Researcher: A phenylalanine sits among lysines on one helix of our target, a globin from Panpulmonata, close to a proline-rich loop.

The target sequence is: MAEGANNISAGGVQPPSPPAPDPRLPLTPMQVFKLKKNWKGVKRRLEDTGVEMLIRLFRLEPSAQAQFKNIRHLESEDKLRMSEDLEKHAGRLMATLDDIVNNIDNVDYALSKMPTVAQQDVQFQGFTANQLALIEQPFLDAVRIILDDRYTENMDTIYRILIKFILQHLVNTTR

The starting helical minibinder is: MSDEELIYLLDELQYKYLLMMAAAGSREAKKAVIAQFEEEMSRLPKSPKADKFFREFHADMMAQLQ

In silico complex, binder last:
Amino acid sequence: MAEGANNISAGGVQPPSPPAPDPRLPLTPMQVFKLKKNWKGVKRRLEDTGVEMLIRLFRLEPSAQAQFKNIRHLESEDKLRMSEDLEKHAGRLMATLDDIVNNIDNVDYALSKMPTVAQQDVQFQGFTANQLALIEQPFLDAVRIILDDRYTENMDTIYRILIKFILQHLVNTTR
Amino acid sequence: MSDEELIYLLDELQYKYLLMMAAAGSREAKKAVIAQFEEEMSRLPKSPKADKFFREFHADMMAQLQ
Repeated sequence: MAEGANNISAGGVQPPSPPAPDPRLPLTPMQVFKLKKNWKGVKRRLEDTGVEMLIRLFRLEPSAQAQFKNIRHLESEDKLRMSEDLEKHAGRLMATLDDIVNNIDNVDYALSKMPTVAQQDVQFQGFTANQLALIEQPFLDAVRIILDDRYTENMDTIYRILIKFILQHLVNTTR
Repeated sequence: MSDEELIYLLDELQYKYLLMMAAAGSREAKKAVIAQFEEEMSRLPKSPKADKFFREFHADMMAQLQ
């Protein structure tokens, strides 16, 4: 043990303070870092994640499927999973979510994308707050399935915060 | 140590050293940060996940030396 054993600065470089958090964002800078890193697994299977989410949403709220003219006639999940049209709708929704996640620590930018989420292929603009709340579990289940062993308890906490933040601001947009 | 605990620790280490590399204002300061990372990683139990993390993140930091 050198003389510097009593002095942490003699034994190494100290980490700087993280940037000041935006009070509107309920994620710490560490949680944002973990979110963006973990989200890369979702991004590699972005369309698949979106398909899982939409199928689970339609299971809970069939009226959401009726908003998609080219898939509302599909009466089984097997047909939905084979639908190129569902994949396209899922891809567009997830591309906007991907943009939000990658920029979540720029809150003004992330909030500026909420009207796009609200008015894409699924017209969330017409959903009640209760119907929007139904999106949370389908989102979490889809992410958990796609990420598998990378969906830890810590990441579950982070993804719950993320989706609640998004849904809260979608409600504000749809008023 | 469980896989979840290891993942948590490696994420914490990556964030810590990303901040330290960003704050390092010279090539010599960056070298000191990388050397400290090497030492800290050497104290972890060997595992495939830790080895893969080390190879990838160490290479990223080394690429920042100019």

Modeller: Every structure and outcome here is computed, with no experimental measurement behind it. That phenylalanine is the target's Phe33, and the binder lays its first helix across it.

Researcher: In the binder, Glu12 on helix 1 touches the target's Met30 and forms a salt bridge with Lys34. Gln36, on helix 2, rests on target Gly12 and Val13, hydrogen-bonding to the latter's backbone. Does E12L+Q36L reduce affinity?

Modeller: Yes, predicted affinity drops sharply, and no reliable complex emerges. Leucine can make neither polar bond, which may be the cause, though the blame can't be divided. The starting sequence remains our working design.

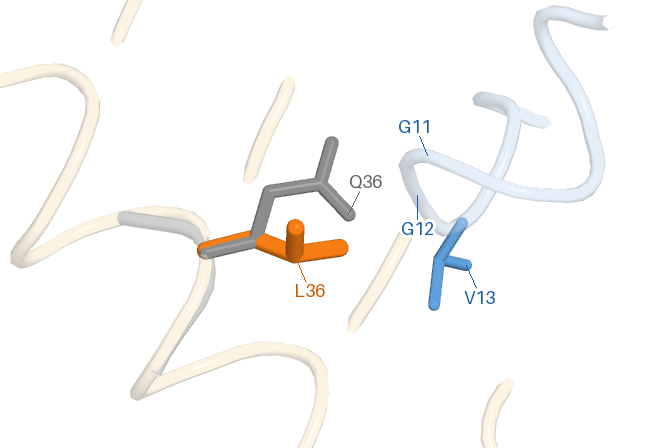
The Q36L substitution beside target Gly11, Gly12 and Val13, with the old side chain gray, the new one orange and target residues blue. Throughout, dashed lines are the polar contacts of just the one model drawn; the discussion ignores those that don't recur across predictions.

Researcher: Binder Asp11, on helix 1, lies against target Lys34 and pairs with Lys37. Is binding preserved in D11Y?

Modeller: No, predicted binding is greatly reduced, with no dependable placement. A bulky, neutral ring probably suits those lysines less than a compact acid does. Asp11 stays.

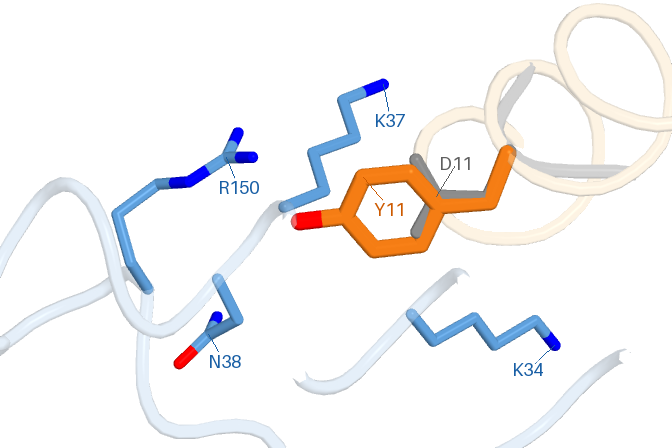
D11Y near target Lys34 and Lys37.

Researcher: Earlier in that helix, Glu4 touches target Thr152 and bonds to the backbone of Glu153, close to its negative side chain. Binder Tyr8 leans on target Asn154. What does E4D+Y8N do to affinity?

Modeller: It raises predicted affinity, so this candidate becomes the working design. Asp4 keeps its contacts without the close approach of like charges, and Asn8 hydrogen-bonds to Lys34 and Asn154. Binder Ile7 also reaches Thr152, and Glu12 settles against Lys34. Shorter polar side chains seem to fit here, though either substitution could account for the gain.

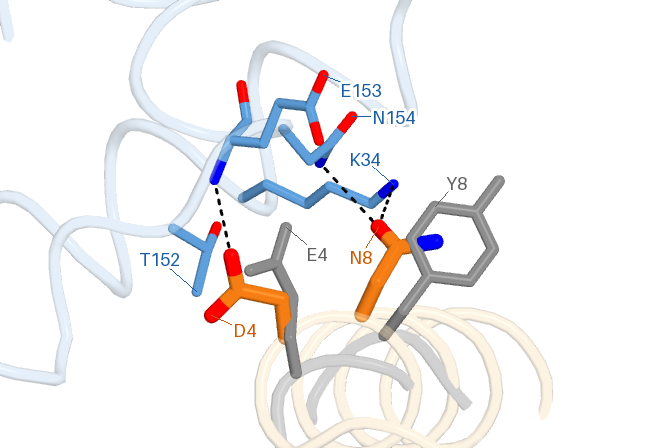
E4D+Y8N with target Lys34, Thr152, Glu153 and Asn154.

Researcher: Gln14, midway along helix 1, touches target Phe33 and Lys37 and hydrogen-bonds to the lysine. What is the expected outcome of Q14E?

Modeller: Probably diminished binding. Glu14 forms a salt bridge with Lys37 but no longer rests against it. The Asp4 backbone bond goes too, as do Ile7's contact with Thr152 and Glu12's packing on Lys34. The new charge pair apparently doesn't repay those losses, so we keep Gln14.

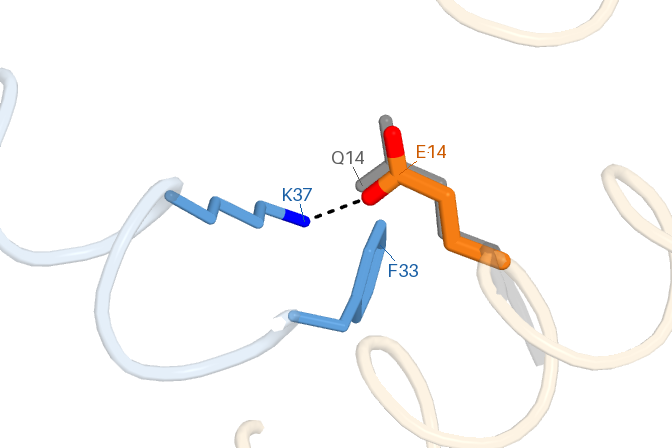
Q14E beside target Phe33 and Lys37.

Researcher: Binder Tyr15 covers the target's Pro29, Met30 and Phe33, and Leu18, a turn later, also touches Phe33. If we make Y15F+L18E, do we lose affinity?

Modeller: Yes, predicted affinity falls, and neither is kept. Phe15 holds the same patch and adds Pro18, while Glu18 still meets Phe33, but Glu12 stops packing against Lys34. An acid against an aromatic face is a plausible cost, although the missing hydroxyl could also matter.

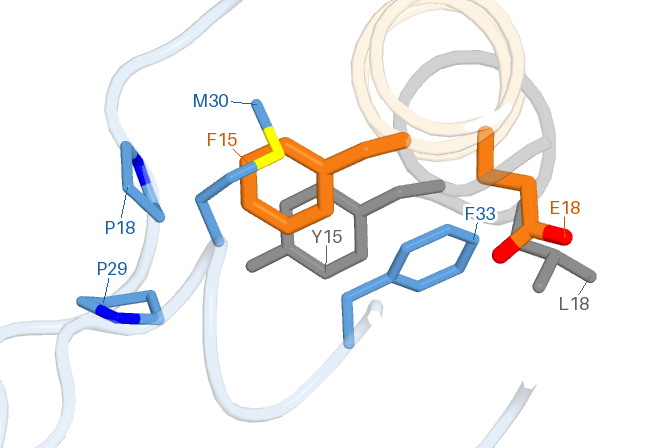
Y15F+L18E with target Pro18, Pro29, Met30 and Phe33.

Researcher: Asp3, at the start of helix 1, has no persistent partner, while Lys49 on helix 3 forms a salt bridge with the target's loop residue Asp149. Does D3R+K49L reduce affinity?

Modeller: No, predicted affinity increases, and both join the working design. The binder shifts, and Arg3 takes over Asp149, lying against it with a salt bridge and a backbone hydrogen bond, despite the positive Arg150 nearby. Leu49 only grazes Arg150, and Gln14 stops packing against Lys37. Arginine's fuller engagement may explain the gain, but neither substitution appears alone.

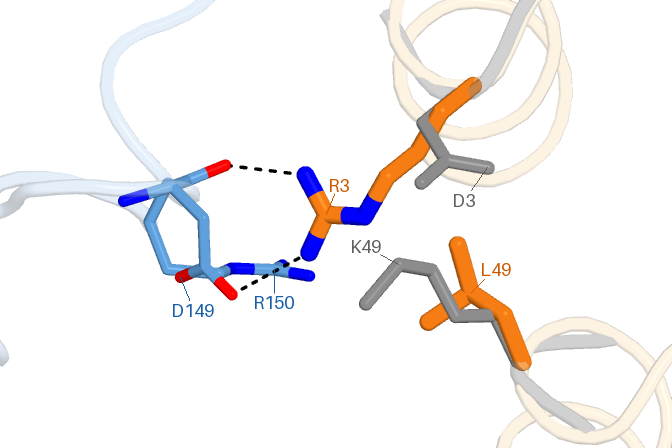
D3R+K49L near target Asp149 and Arg150.

Researcher: Binder Asn8 now hydrogen-bonds to target Lys34 and touches Asn154. Is binding preserved with N8F?

Modeller: No, the prediction is weaker, so Asn8 stays. Phe8 touches Asn154 but cannot make the hydrogen bond. The binder shifts, losing the Asp4 backbone bond and the packing of Ile7 on Thr152 and Glu12 on Lys34. Together with the earlier tyrosine, this suggests a ring fits less well than a small amide.

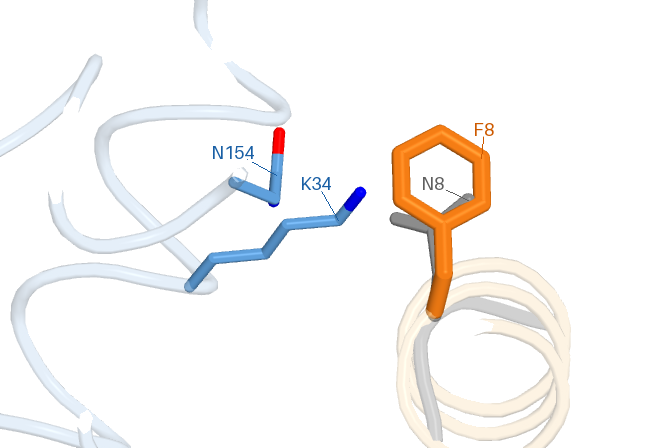
N8F beside target Lys34 and Asn154.

Researcher: Binder Glu12 lies against target Met30 and Lys34 and still has its salt bridge. What does E12S do to affinity?

Modeller: Predicted affinity rises, and Ser12 enters the working design. In a shifted pose, serine keeps the Met30 contact and hydrogen-bonds to Lys34. So the salt bridge is dispensable. A small polar group may be enough, which would also fit the poor result of the candidate carrying leucine here.

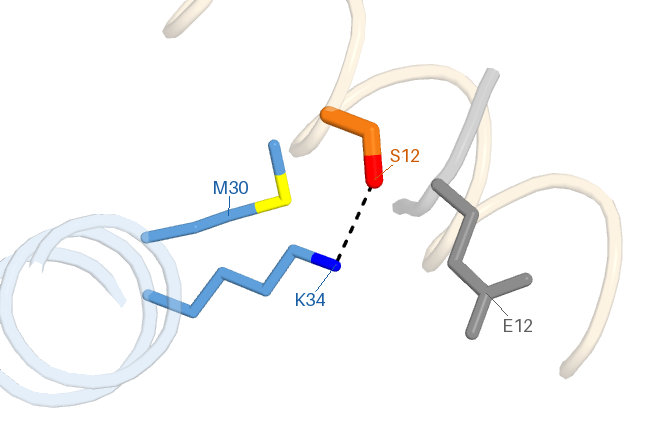
E12S beside target Met30 and Lys34.

Researcher: Binder Tyr15 sits on Pro29, Met30 and Phe33, and Leu19 meets Pro16 in the target's proline-rich loop. What outcome do you expect from Y15E+L19W?

Modeller: Probably much poorer binding, with no convincing pose, so both are dropped. Glutamate would put charge on a nonpolar patch, and tryptophan might crowd the loop. Either could be responsible.

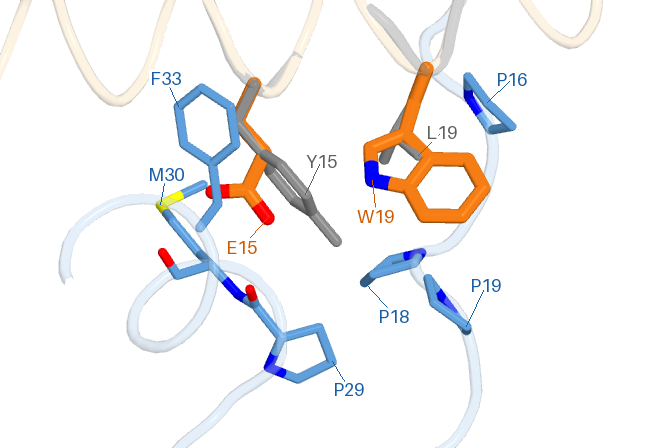
Y15E+L19W with target Pro16, Pro29, Met30 and Phe33.

Researcher: Binder Arg3 holds target Asp149, and Gln36 now touches target Gly11. If we make R3F+Q36E, do we lose affinity?

Modeller: Yes, predicted affinity falls steeply, and the binder has no trustworthy placement. Phenylalanine can't reproduce arginine's salt bridge or side-chain hydrogen bonding, a likely cost, though the added acid may contribute. We keep neither.

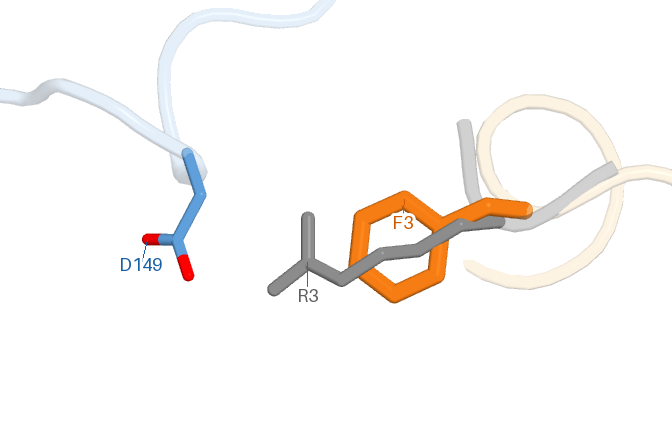
R3F beside target Asp149.

Researcher: Binder Gln14 touches Phe33 and bonds to Lys37, next to Tyr15 on the Pro29, Met30 and Phe33 patch. Does Q14H+Y15F reduce affinity?

Modeller: Yes, predicted affinity decreases greatly, and the working design stands. The binder lands elsewhere, with His14 on target Arg92 and Phe15 among Leu93, Thr96, Leu97, Ile100, Met114 and Ile166. That mostly hydrophobic surface may attract the ring, but the pair doesn't reveal which substitution prompts the move.

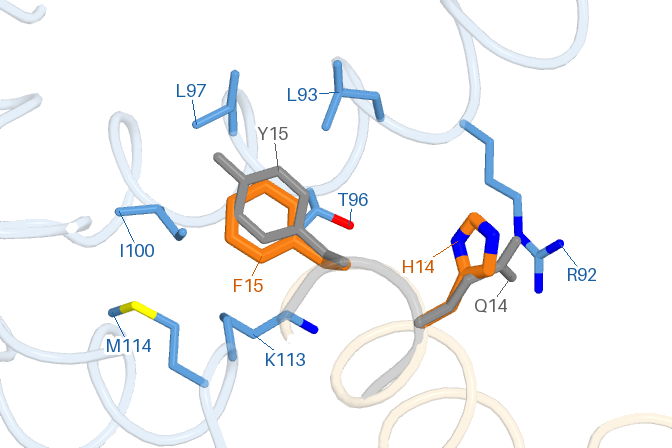
Q14H+Y15F with target Arg92, Leu93, Leu97, Ile100 and Met114.

Researcher: Binder Asp11 still sits against Lys34 and pairs with Lys37, while Ala32 on helix 2 just brushes target Ser9 and Ala10. Is binding preserved in D11A+A32R?

Modeller: No, it is predicted to be far weaker, without a settled pose. Like tyrosine, alanine removes the charge facing Lys37, which may be enough, although arginine could also crowd the target near Ser9. Both are discarded.

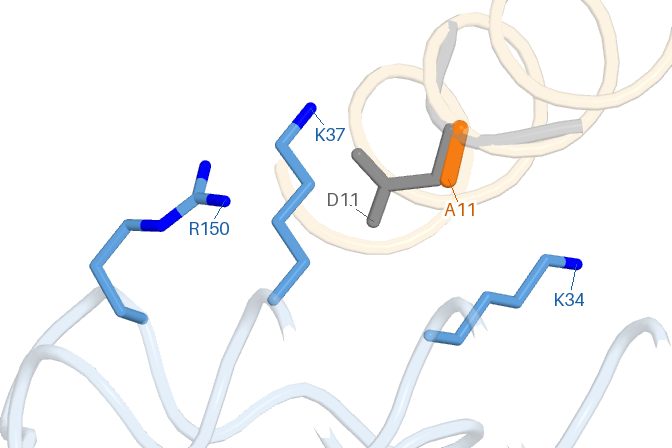
D11A near target Lys34 and Lys37.

Researcher: Take binder Tyr15 by itself, on the target's Pro29, Met30 and Phe33. What does Y15F alone do to affinity?

Modeller: It lowers predicted affinity greatly, so Tyr15 stays. Phe15 again lands on the surface around Leu93, Leu97 and Ile100, so the move doesn't require His14. Tyrosine's hydroxyl may disfavor that greasy alternative, but it has no evident hydrogen bond at the original site, and Phe15 stayed there in the earlier Y15F+L18E candidate. The contacts don't fully explain this.

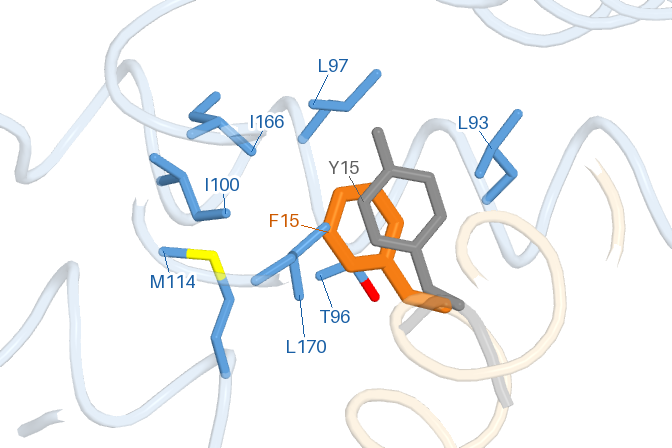
Y15F among target Leu93, Thr96, Leu97, Ile100, Met114 and Ile166.

Researcher: With Tyr15 on that same Phe33 patch and Leu19 on target Pro16, what is the expected outcome of Y15E+L19H?

Modeller: Probably severely diminished binding, with no credible complex, so neither is adopted. Both candidates with Glu15 fare badly, which casts suspicion on the acid, but each also replaces Leu19.

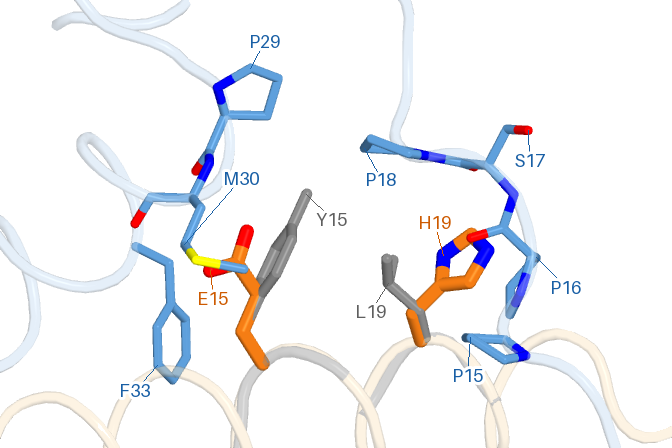
Y15E+L19H with target Pro16, Pro29, Met30 and Phe33.

Researcher: Binder Gln14 spans target Phe33 and Lys37, and Ala32 lightly touches Ser9 and Ala10. If we make Q14S+A32P, do we lose affinity?

Modeller: Yes, the predicted loss is large, and the placement is uncertain. Serine may be too short to reach both partners, while proline, lacking a backbone NH, could disrupt helix 2. The working design is unchanged.

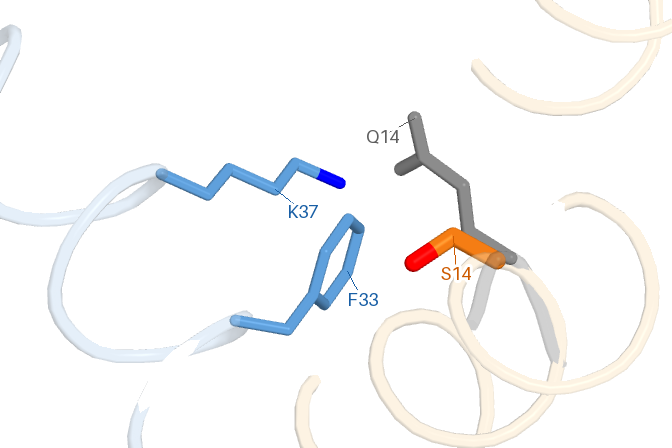
Q14S beside target Phe33 and Lys37.

Researcher: Binder Arg3 pairs with target Asp149, and Leu19 rests on Pro16. Does R3Y+L19I reduce affinity?

Modeller: Yes, predicted affinity drops a long way, with no reliable pose, and we keep the old residues. As with R3F, a ring displaces the positive charge, which seems the likelier cause. Isoleucine's branching next to the backbone could also hurt the helix or its fit.

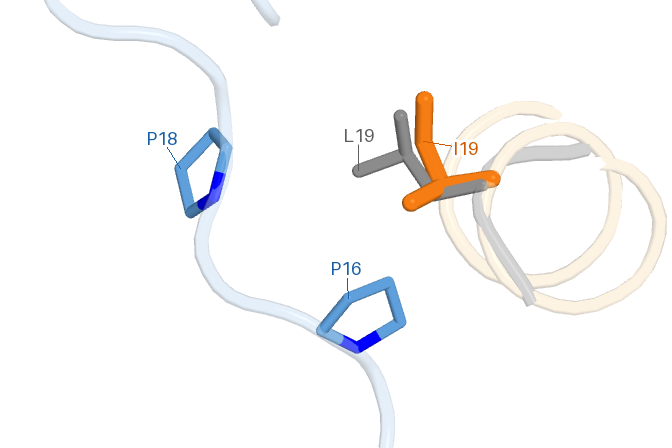
L19I near target Pro16 and Pro18.

Researcher: Binder Ile7 touches target Thr152, while Phe53 on helix 3 has no lasting target contact. Is binding preserved in I7L+F53Y?

Modeller: No, predicted binding is reduced, so neither carries forward. Leu7 still touches Thr152, and Tyr53 reaches Lys37 and hydrogen-bonds to it. Those contacts offer no explanation for the decline.

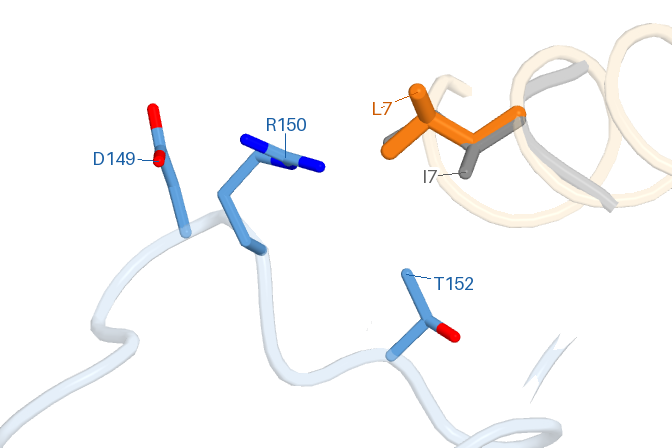
I7L near target Asp149, Arg150 and Thr152.

Researcher: Binder Asp11 lies against target Lys34 and pairs with Lys37, and Leu19 touches Pro16. What does D11E+L19Y do to affinity?

Modeller: It lowers predicted affinity sharply, leaving no dependable pose, and both are set aside. Glutamate keeps the charge, so its extra length may be the trouble, or tyrosine may be too bulky for the loop.

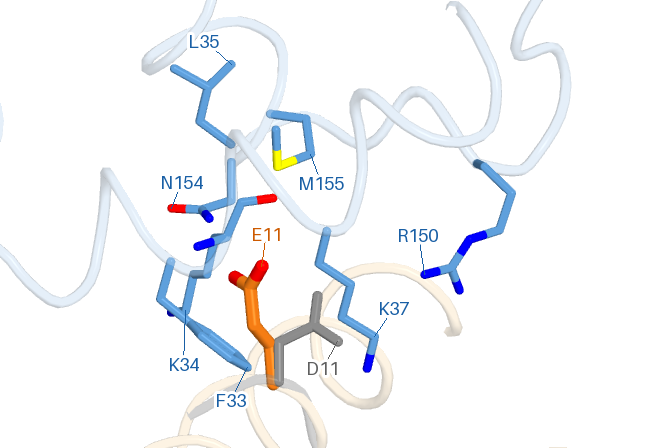
D11E near target Phe33, Lys34 and Lys37.

Researcher: Which design comes out best overall?

Modeller: The one carrying D3R+E4D+Y8N+E12S+K49L. Its modelled interface is confident, and its predicted binding is far better than the starting design's.

Its sequence is: MSRDELINLLDSLQYKYLLMMAAAGSREAKKAVIAQFEEEMSRLPKSPLADKFFREFHADMMAQLQ

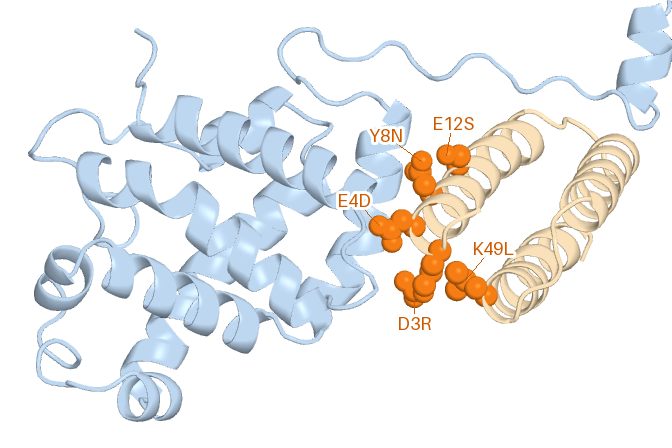
The final complex, with the target pale blue, the binder pale orange and side chains that differ from the start shown as orange spheres.

Researcher: What does this target want from a binder?

Modeller: The predictions favor a helix that begins polar and turns hydrophobic. At its start, binder Arg3 pairs with target Asp149, Asp4 bonds to the Glu153 backbone, and Ile7 rests on Thr152. Around the target's Lys34 and Lys37, they favor small hydrogen-bonding residues at 8 and 12, aspartate at 11 and neutral glutamine at 14.

Further along, they favor Tyr15 over Pro29, Met30 and Phe33, Leu18 against Phe33, and Leu19 on Pro16. Binder Lys16 and Met20 touch target Pro15, and Gln36 touches Gly11. The preferences at 3, 4, 7, 18 and 19 rest only on paired substitutions, so they are less certain.

The predictions disfavor rings at 3, 8 and 11, acids at 14, 15 and 18, and even phenylalanine at 15. They also warn against judging a substitution by its new bond, since Glu14 gains a salt bridge and fares worse, while Ser12 gives one up and fares better.